The starting design was a nanobody directed at a GST N-terminal domain-containing protein from a Clostridia bacterium. All structures and outcomes here were computed rather than measured, so each change in binding is a prediction.

Target sequence: MLKLYGTTACPSCRRVLEFARKHNIEVEEKDISTDEQSVKEVLEIGGKRQVPLLVDESANISMYESEEIIDYLKQKYVKEDSLLD

Starting nanobody: QVQLQESGGGLVQAGGSLRLSCAVSGITISTYNMYWYRQAPGKQRELVAIIFRSGYTVYADSAKGRFTISRDNTKNTVYLQMDNLKPEDTAVYYCNAAYSYLDYWGQGTQVTVSS

Backbone model:
Amino acid sequence: MLKLYGTTACPSCRRVLEFARKHNIEVEEKDISTDEQSVKEVLEIGGKRQVPLLVDESANISMYESEEIIDYLKQKYVKEDSLLD
Amino acid sequence: QVQLQESGGGLVQAGGSLRLSCAVSGITISTYNMYWYRQAPGKQRELVAIIFRSGYTVYADSAKGRFTISRDNTKNTVYLQMDNLKPEDTAVYYCNAAYSYLDYWGQGTQVTVSS
């Protein structure tokens, strides 16, 4: 299960979500601007109130920084489709 | 030909430290994301740490505060410093270099932590 903590006013968060959608990567969105529980989760998991935060539950890993998040998703969840016949 | 060679494993008592090395040839590590994975007997391989091309590091929950991934681009080598080792850290540790859909693995080095 992939979760992305963010807000609607966060350009970096939107960039991650657009990448995920383009590549059919299923991500559960958690909006910290409207959900106090999500704020608590970001603080507990990441250690600071910052977005975007990616949590990959299948790998037991979490990370900040949209560029590294995108690079991680690209490596782990995007398959190179070499040929469609 | 790309080769990743892990070393530095062995037997250590709980609470001890080990430093793993991954010497890489055939590619330049600064252009790849570098990973450490581990696999204990009867378990699935699990991610331990990442050092991204940018130098940003990420750790699995089991490794945070105890393990440190680093690299030396002049030696084309990646390291995993493992401190405060626990019996649960016993596993074969694998180095992995990845960029886009390119994916290279080492053969692994055994780490055994006695209680």

Residues are numbered sequentially along each chain, without an antibody numbering scheme. The nanobody lay across a target strand (Asn60 to Tyr64) and the adjoining helix (Glu68 to Gln75). In CDR2, Ile50 rested against the target's Ile61 and Tyr72, Val58 against Ile61 and Met63, and Phe52 against Met63, Glu68, Asp71 and Tyr72. The binder's Ser54 hydrogen-bonded to Glu68, while its Tyr56 lay along Tyr64, Glu65 and Glu68 and bonded to the Tyr64 backbone.

From the framework, Leu47 met the target's Ile61, Asp61 made a backbone-to-backbone hydrogen bond with Asn60, and Lys64 bonded to Ser62. Asn33 of CDR1 bonded to the target's Asp71, and Ala98 and Tyr101 of CDR3 leaned on Gln75 and Glu80, respectively.

Each candidate was made by mutating the incumbent, the best design up to that point, and was compared with it. Mutated residues always belong to the binder.

## Candidate 1: positions 33 and 54

Consider Asn33→Trp + Ser54→His, which greatly worsened predicted binding. Both original side chains were small and polar, hydrogen-bonding to the target's Asp71 and Glu68, respectively. The candidate could not be placed reliably on the target, so its new contacts are unknown. Bulky rings may have crowded the acidic face of the helix, though neither mutation can be blamed alone.

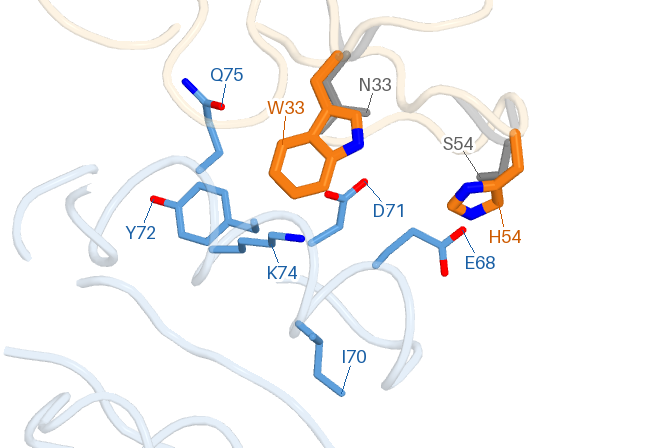
Asn33→Trp + Ser54→His overlaid on the incumbent's pose near Glu68 and Asp71, with old side chains gray, new ones orange and target residues blue. The close-ups each come from a single predicted structure, whose polar contacts are dashed; the text goes by what most predictions agree on, which may be fewer bonds.

## Candidate 2: positions 50 and 56

For Ile50→Trp + Tyr56→Phe, the computed outcome was strongly negative, and no dependable binding pose emerged. Ile50 had fitted against the target's Ile61 and Tyr72, where an indole might have lacked room. Tyr56, which had run along Tyr64, Glu65 and Glu68, lost its hydroxyl at the same time.

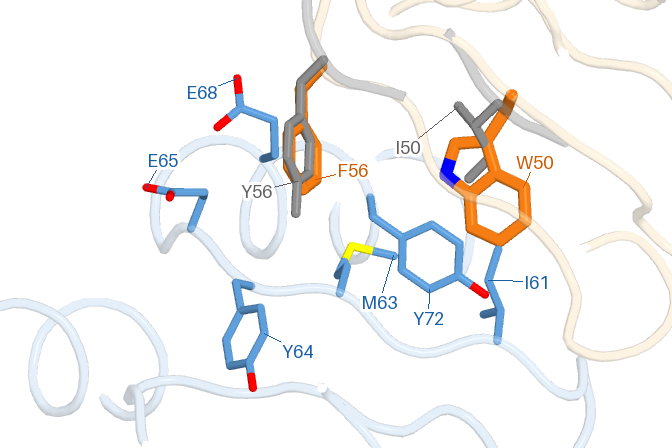
Ile50→Trp + Tyr56→Phe overlaid on the incumbent's pose, with target residues including Ile61, Tyr64 and Tyr72.

## Candidate 3: positions 52 and 101

The predicted effect of Phe52→Arg + Tyr101→Trp was severely detrimental, leaving the binder's position uncertain. Arginine might seem a natural partner for the target's Glu68 and Asp71, but Phe52 had also covered Met63 and Tyr72, a surface that a flexible, charged chain probably suits less well. The larger ring at 101, where tyrosine had met Glu80, could also have contributed.

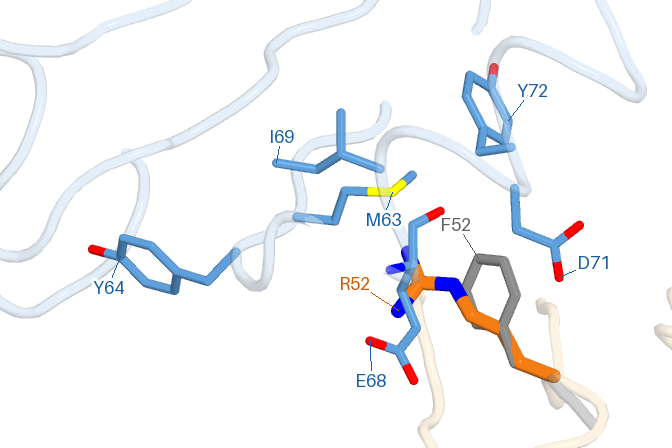
Phe52→Arg overlaid on the incumbent's pose among Met63, Glu68, Asp71 and Tyr72.

## Candidate 4: positions 52, 53 and 101

Phe52→Tyr + Arg53→Lys + Tyr101→Arg was predicted to bind far more weakly than the incumbent, with no trustworthy arrangement of the complex. Arg53 had only grazed the target's Asp71, and lysine kept its charge. The added hydroxyl at 52 may have fitted poorly against the helix, or losing the ring beside Glu80 may have mattered.

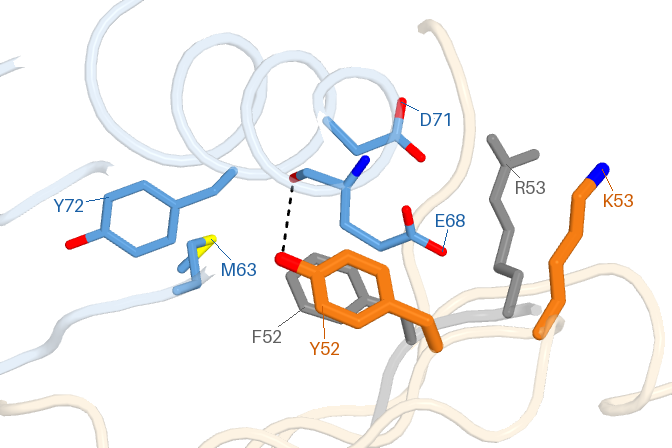
Phe52→Tyr + Arg53→Lys beside the target's Met63, Glu68, Asp71 and Tyr72.

## Candidate 5: positions 59 and 100

With Tyr59→His + Ser100→Val in place, the modelled target was engaged about as well as by the incumbent. Position 59 brushed the target's Ile61 before and after. Ser100 had skimmed Lys74 and Gln75, whereas valine touched Leu83 and bonded to Gln75 through its backbone. These extra contacts brought no net gain, and the starting design remained the incumbent.

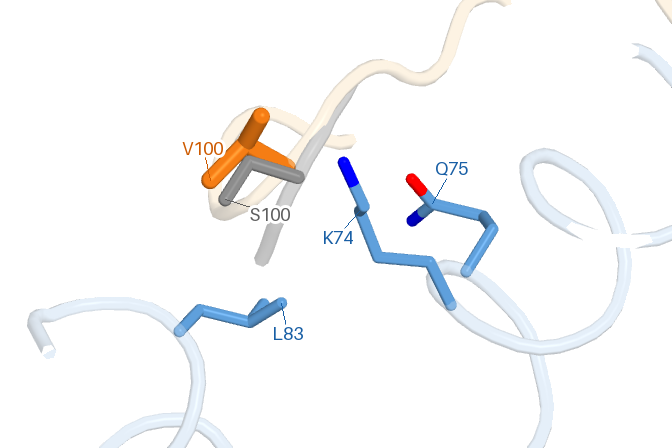
Ser100→Val with the target's Lys74, Gln75 and Leu83.

## Candidate 6: positions 52, 56 and 101

Consider next Phe52→Arg + Tyr56→Ser + Tyr101→Asn, which sharply reduced predicted binding and gave no credible pose. The mutations removed aromatic rings from the target's helix, from the stretch around Tyr64 and from beside Glu80. Polar replacements presumably could not supply the same broad, flat contact.

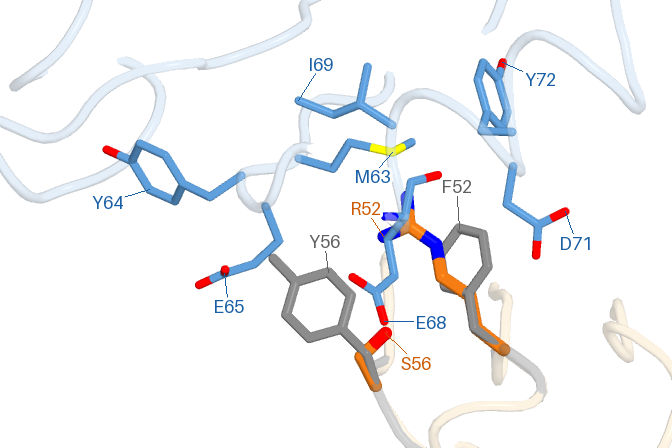
Phe52→Arg + Tyr56→Ser overlaid on the incumbent's pose near Met63, Tyr64, Glu68 and Tyr72.

## Candidate 7: positions 52 and 103

Phe52→Glu + Asp103→Tyr gave a heavily negative computed result, without a well-defined complex. Asp103 had made only marginal contact with the target's Gln75, which makes position 52 the likelier cause. Glutamate there would give up the ring and bring a negative charge close to Glu68 and Asp71.

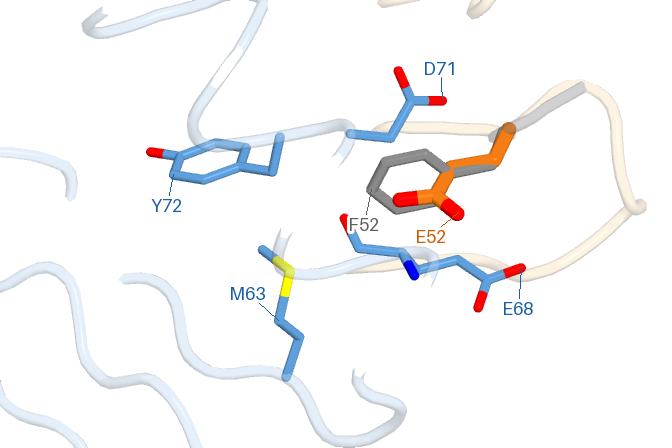
Phe52→Glu overlaid on the incumbent's pose among Met63, Glu68, Asp71 and Tyr72.

## Candidate 8: positions 58 and 101

The predicted effect of Val58→Ala + Tyr101→His was favorable, and this candidate became the incumbent. Alanine kept valine's contact with the target's Ile61 but not with Met63, and histidine lay against Glu80 as tyrosine had. Elsewhere, the binder's Lys64 gained a hydrogen bond to the backbone of Ile45, while Phe52 lost Met63 and Tyr56 lost its bond to the Tyr64 backbone.

Smaller side chains may have let the nanobody settle differently, but the contacts do not clearly explain the gain or assign it to either mutation.

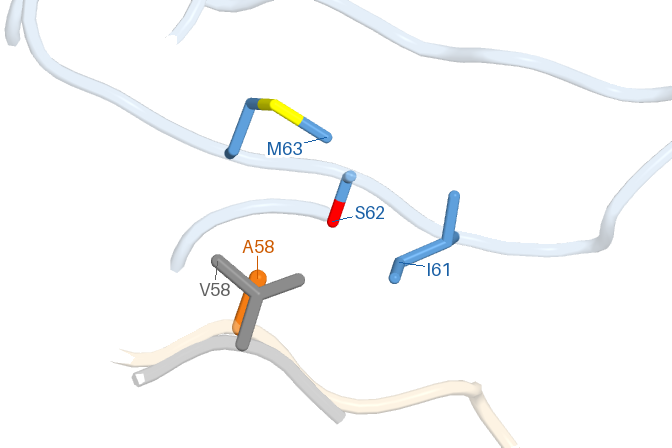
Val58→Ala beside the target's Ile61, Ser62 and Met63.

## Candidate 9: positions 53 and 103

Arg53→Lys + Asp103→Ser was predicted to bind about the same as the incumbent and was not kept. Arg53 by now formed a salt bridge with the target's Asp71, and lysine preserved it, suggesting that either positive side chain could serve. Neither residue at 103 made a lasting contact. The binder's His101 also reached Leu83, without evident benefit.

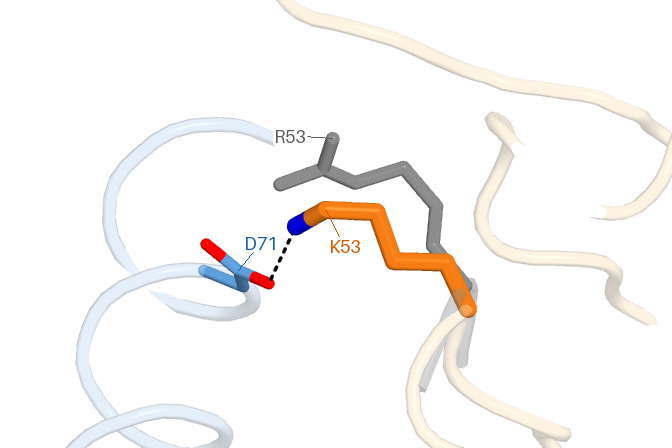
Arg53→Lys with the target's Asp71.

## Candidate 10: positions 35 and 56

With Tyr35→Lys + Tyr56→Phe in place, the target was engaged less well in the prediction. Lysine turned a light touch on the target's Gln75 into a hydrogen bond, but the binder's Ala98 lost its contact with that residue. Phenylalanine at 56 still lay against Glu65 and Glu68. The new bond may not have repaid the disturbed packing, or that acidic surface may prefer a ring bearing a hydroxyl.

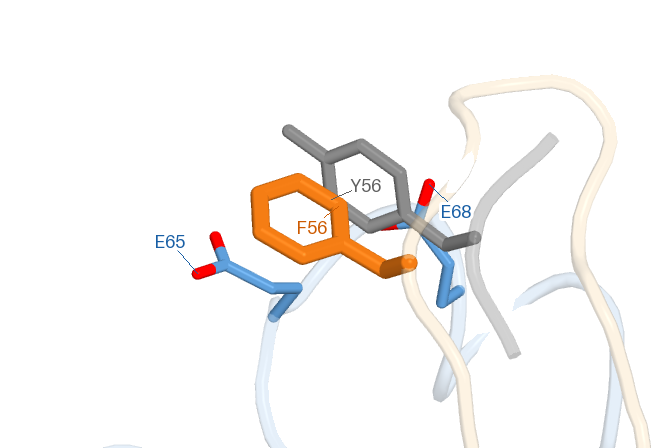
Tyr56→Phe beside the target's Glu65 and Glu68.

## Candidate 11: positions 59 and 99

Consider Tyr59→Val + Tyr99→Asn, which worsened predicted binding. Tyr59 had skirted the target's Asn60, Ile61 and Ser62, while valine brushed only Ile61. Tyr99 had bonded to Gln75 through its backbone, and with asparagine only a faint contact remained. Since both residues offer the same backbone atoms, the tyrosine side chain may have helped hold CDR3 in position.

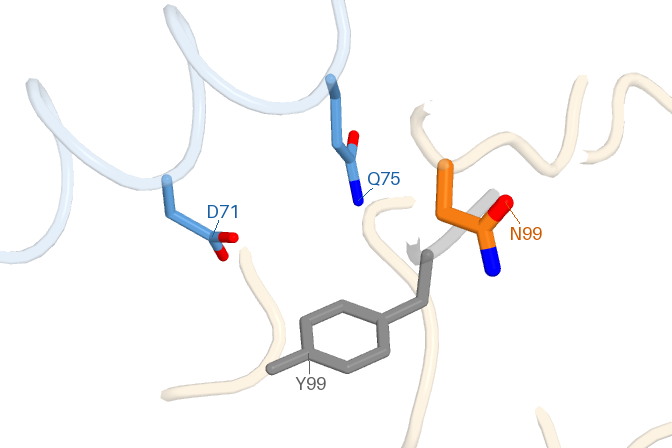
Tyr99→Asn near the target's Asp71 and Gln75.

## Candidate 12: positions 52 and 99

The computed outcome for Phe52→Pro + Tyr99→Phe was strongly negative, with no reliable placement on the target. The mutation at 99, whose backbone had bonded to Gln75, was conservative. Proline at 52 is more suspect, because it removed the ring lying on Glu68, Asp71 and Tyr72 and would restrict the CDR2 backbone.

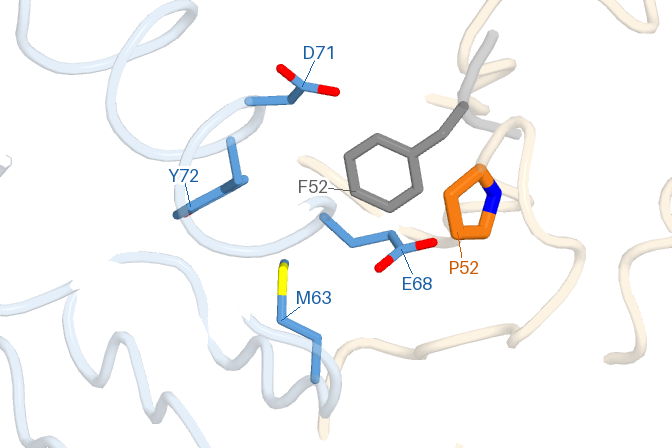
Phe52→Pro beside the target's Met63, Glu68, Asp71 and Tyr72.

## Candidate 13: positions 33, 53 and 103

The predicted effect of Asn33→Asp + Arg53→Lys + Asp103→Ser was favorable, and all three were carried into a new incumbent. Lys53 maintained the salt bridge to the target's Asp71, and Ser103 just reached Gln75. Candidate 9 had shown the latter two mutations to be neutral together, so Asn33→Asp made the difference in this background.

The contacts do not explain why. Asn33 had only grazed Asp71, and aspartate put a like charge close to it, which is normally unfavorable. The nearby Lys53 may have offset the repulsion.

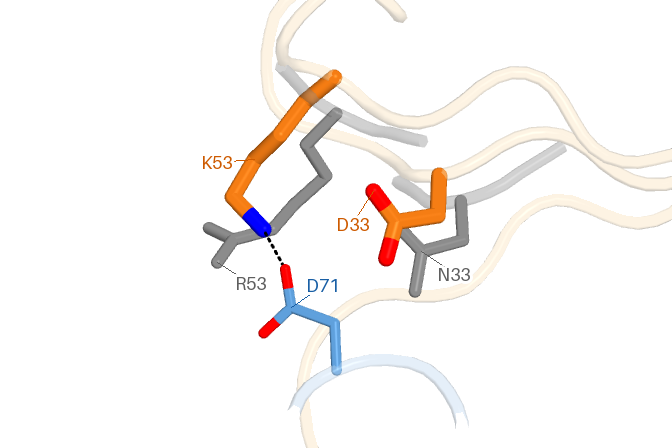
Asn33→Asp + Arg53→Lys around the target's Asp71.

## Candidate 14: positions 52, 56 and 102

Phe52→Tyr + Tyr56→Trp + Leu102→His was predicted to bind much more weakly than the incumbent, and its pose was unresolved. Leu102 had hardly met the target's Gln75. The other mutations enlarged rings that both rested on Glu68, which might have crowded that part of the helix, though their separate effects are unknown.

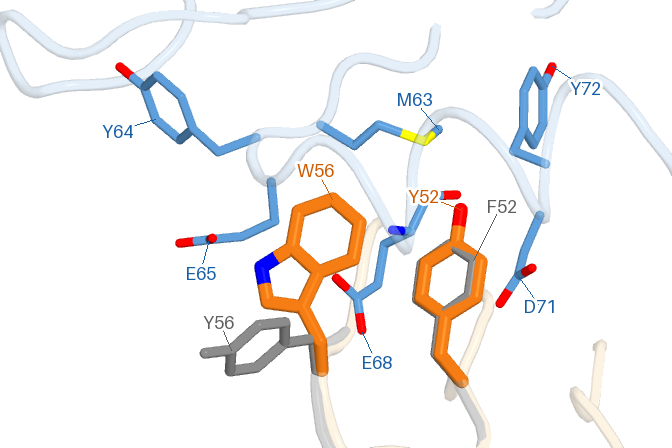
Phe52→Tyr + Tyr56→Trp overlaid on the incumbent's pose near Glu65, Glu68, Asp71 and Tyr72.

## Candidate 15: positions 33 and 52

With Asp33→Asn + Phe52→Trp in place, modelled engagement was worse than the incumbent's. Tryptophan kept the target's Glu68 and Asp71, reached Met63 and bonded to the Glu68 backbone, but gave up Tyr72. The binder's Ala58 lost a contact it had regained with Met63, and Asn33 only brushed Asp71.

A larger ring could evidently be accommodated at 52, though in a different fit. Because the earlier helpful mutation at 33 was also reversed, the loss cannot be pinned on tryptophan.

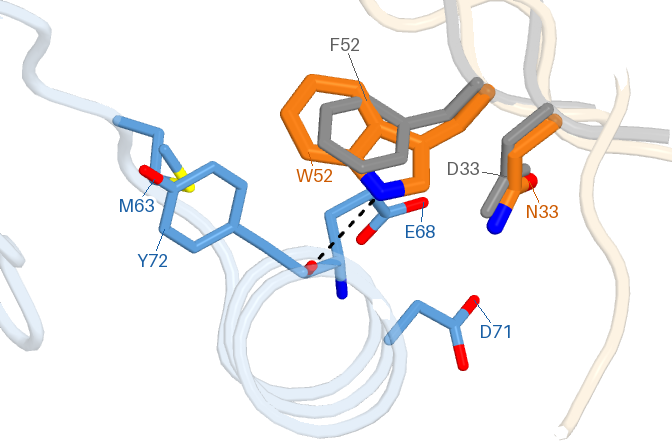
Asp33→Asn + Phe52→Trp with the target's Met63, Glu68, Asp71 and Tyr72.

## Candidate 16: positions 57 and 98

Consider Thr57→Ile + Ala98→Gly, which improved predicted binding and gave a new incumbent. Neither residue at 57 held a steady contact with the target. Glycine touched Gln75 more lightly than alanine had, while the binder's Phe52 recovered its contact with Met63. Glycine may have let CDR3 relax, or isoleucine may have steadied CDR2, but either effect would be indirect.

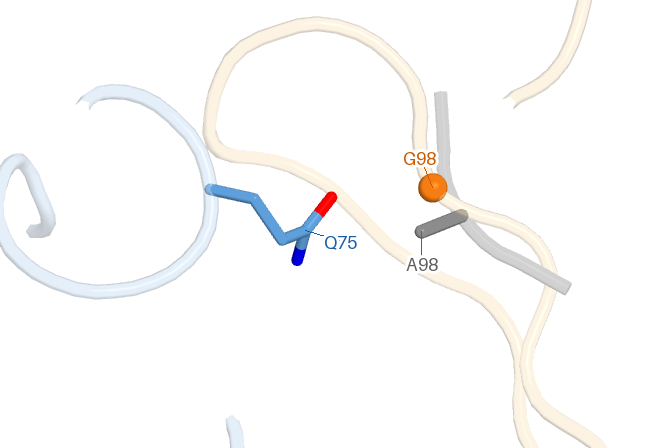
Ala98→Gly beside the target's Gln75.

## Candidate 17: positions 54 and 98

For Ser54→Pro + Gly98→Gln, the computed outcome was severely negative, and no convincing complex formed. Proline has neither a hydroxyl nor a backbone NH with which to replace serine's hydrogen bond to the target's Glu68. Glutamine added bulk beside Gln75, where only alanine and glycine had sat before. Either could have disrupted the fit.

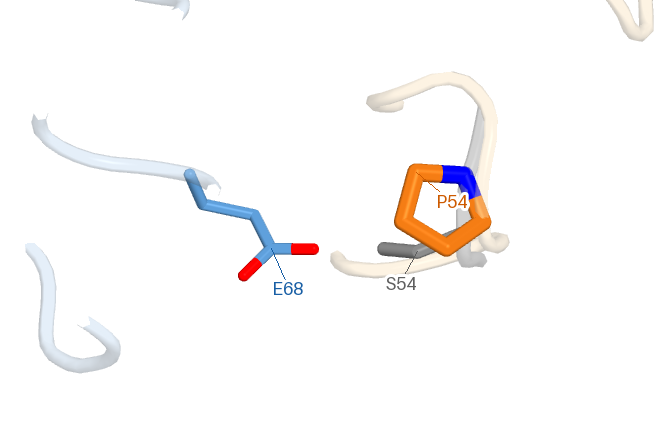
Ser54→Pro overlaid on the incumbent's pose near the target's Glu68.

## The resulting design

Candidate 16 was the best overall, with a confidently modelled interface and far better predicted binding than the start. It carried Asn33→Asp + Arg53→Lys + Thr57→Ile + Val58→Ala + Ala98→Gly + Tyr101→His + Asp103→Ser.

Final nanobody: QVQLQESGGGLVQAGGSLRLSCAVSGITISTYDMYWYRQAPGKQRELVAIIFKSGYIAYADSAKGRFTISRDNTKNTVYLQMDNLKPEDTAVYYCNAGYSHLSYWGQGTQVTVSS

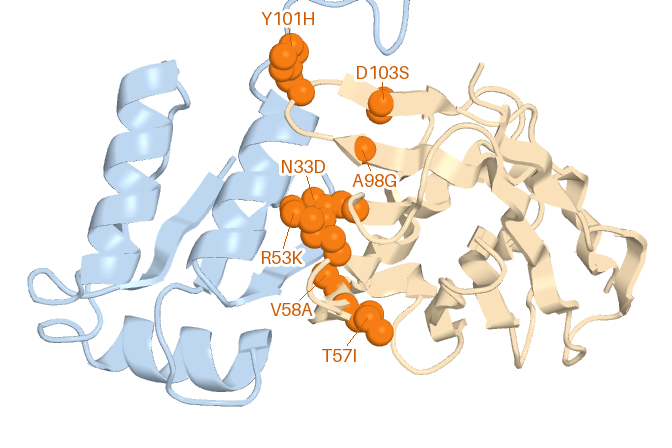
The final complex, with the target pale blue, the binder pale orange and side chains that differ from the start as orange spheres.

## What this target wants

The predictions favor a hydrophobic center built mainly from CDR2. The binder's Leu47, Ile50 and Ala58 covered the target's Ile61, with Ile50 also meeting Tyr72, and Phe52 spanned Met63, Glu68, Asp71 and Tyr72. Phenylalanine is the best-supported choice at 52, since every candidate replacing it fared worse, although each carried other mutations. Tyrosine is similarly favored at 56, where it lay along Met63 to Glu65 and Glu68 and bonded to the Tyr64 backbone.

Around that center, the predictions favor a small hydrogen-bond donor at 54 for the target's Glu68 and a positive side chain at 53 for Asp71. Aspartate at 33 helped alongside Lys53, but that is no general case for pairing like charges. At the edges, the best design used backbone hydrogen bonds from Asp61 to the target's Asn60 and from Ser100 to Gln75, with Tyr35 against Gln75 and His101 against Val78.

The predictions argue against charge or proline at 52, replacing Ser54, and added bulk at 33, 50 or 98, all judged from combined mutations. They favored modest, mostly smaller substitutions around an intact aromatic center, and an extra contact alone was no assurance of better predicted binding.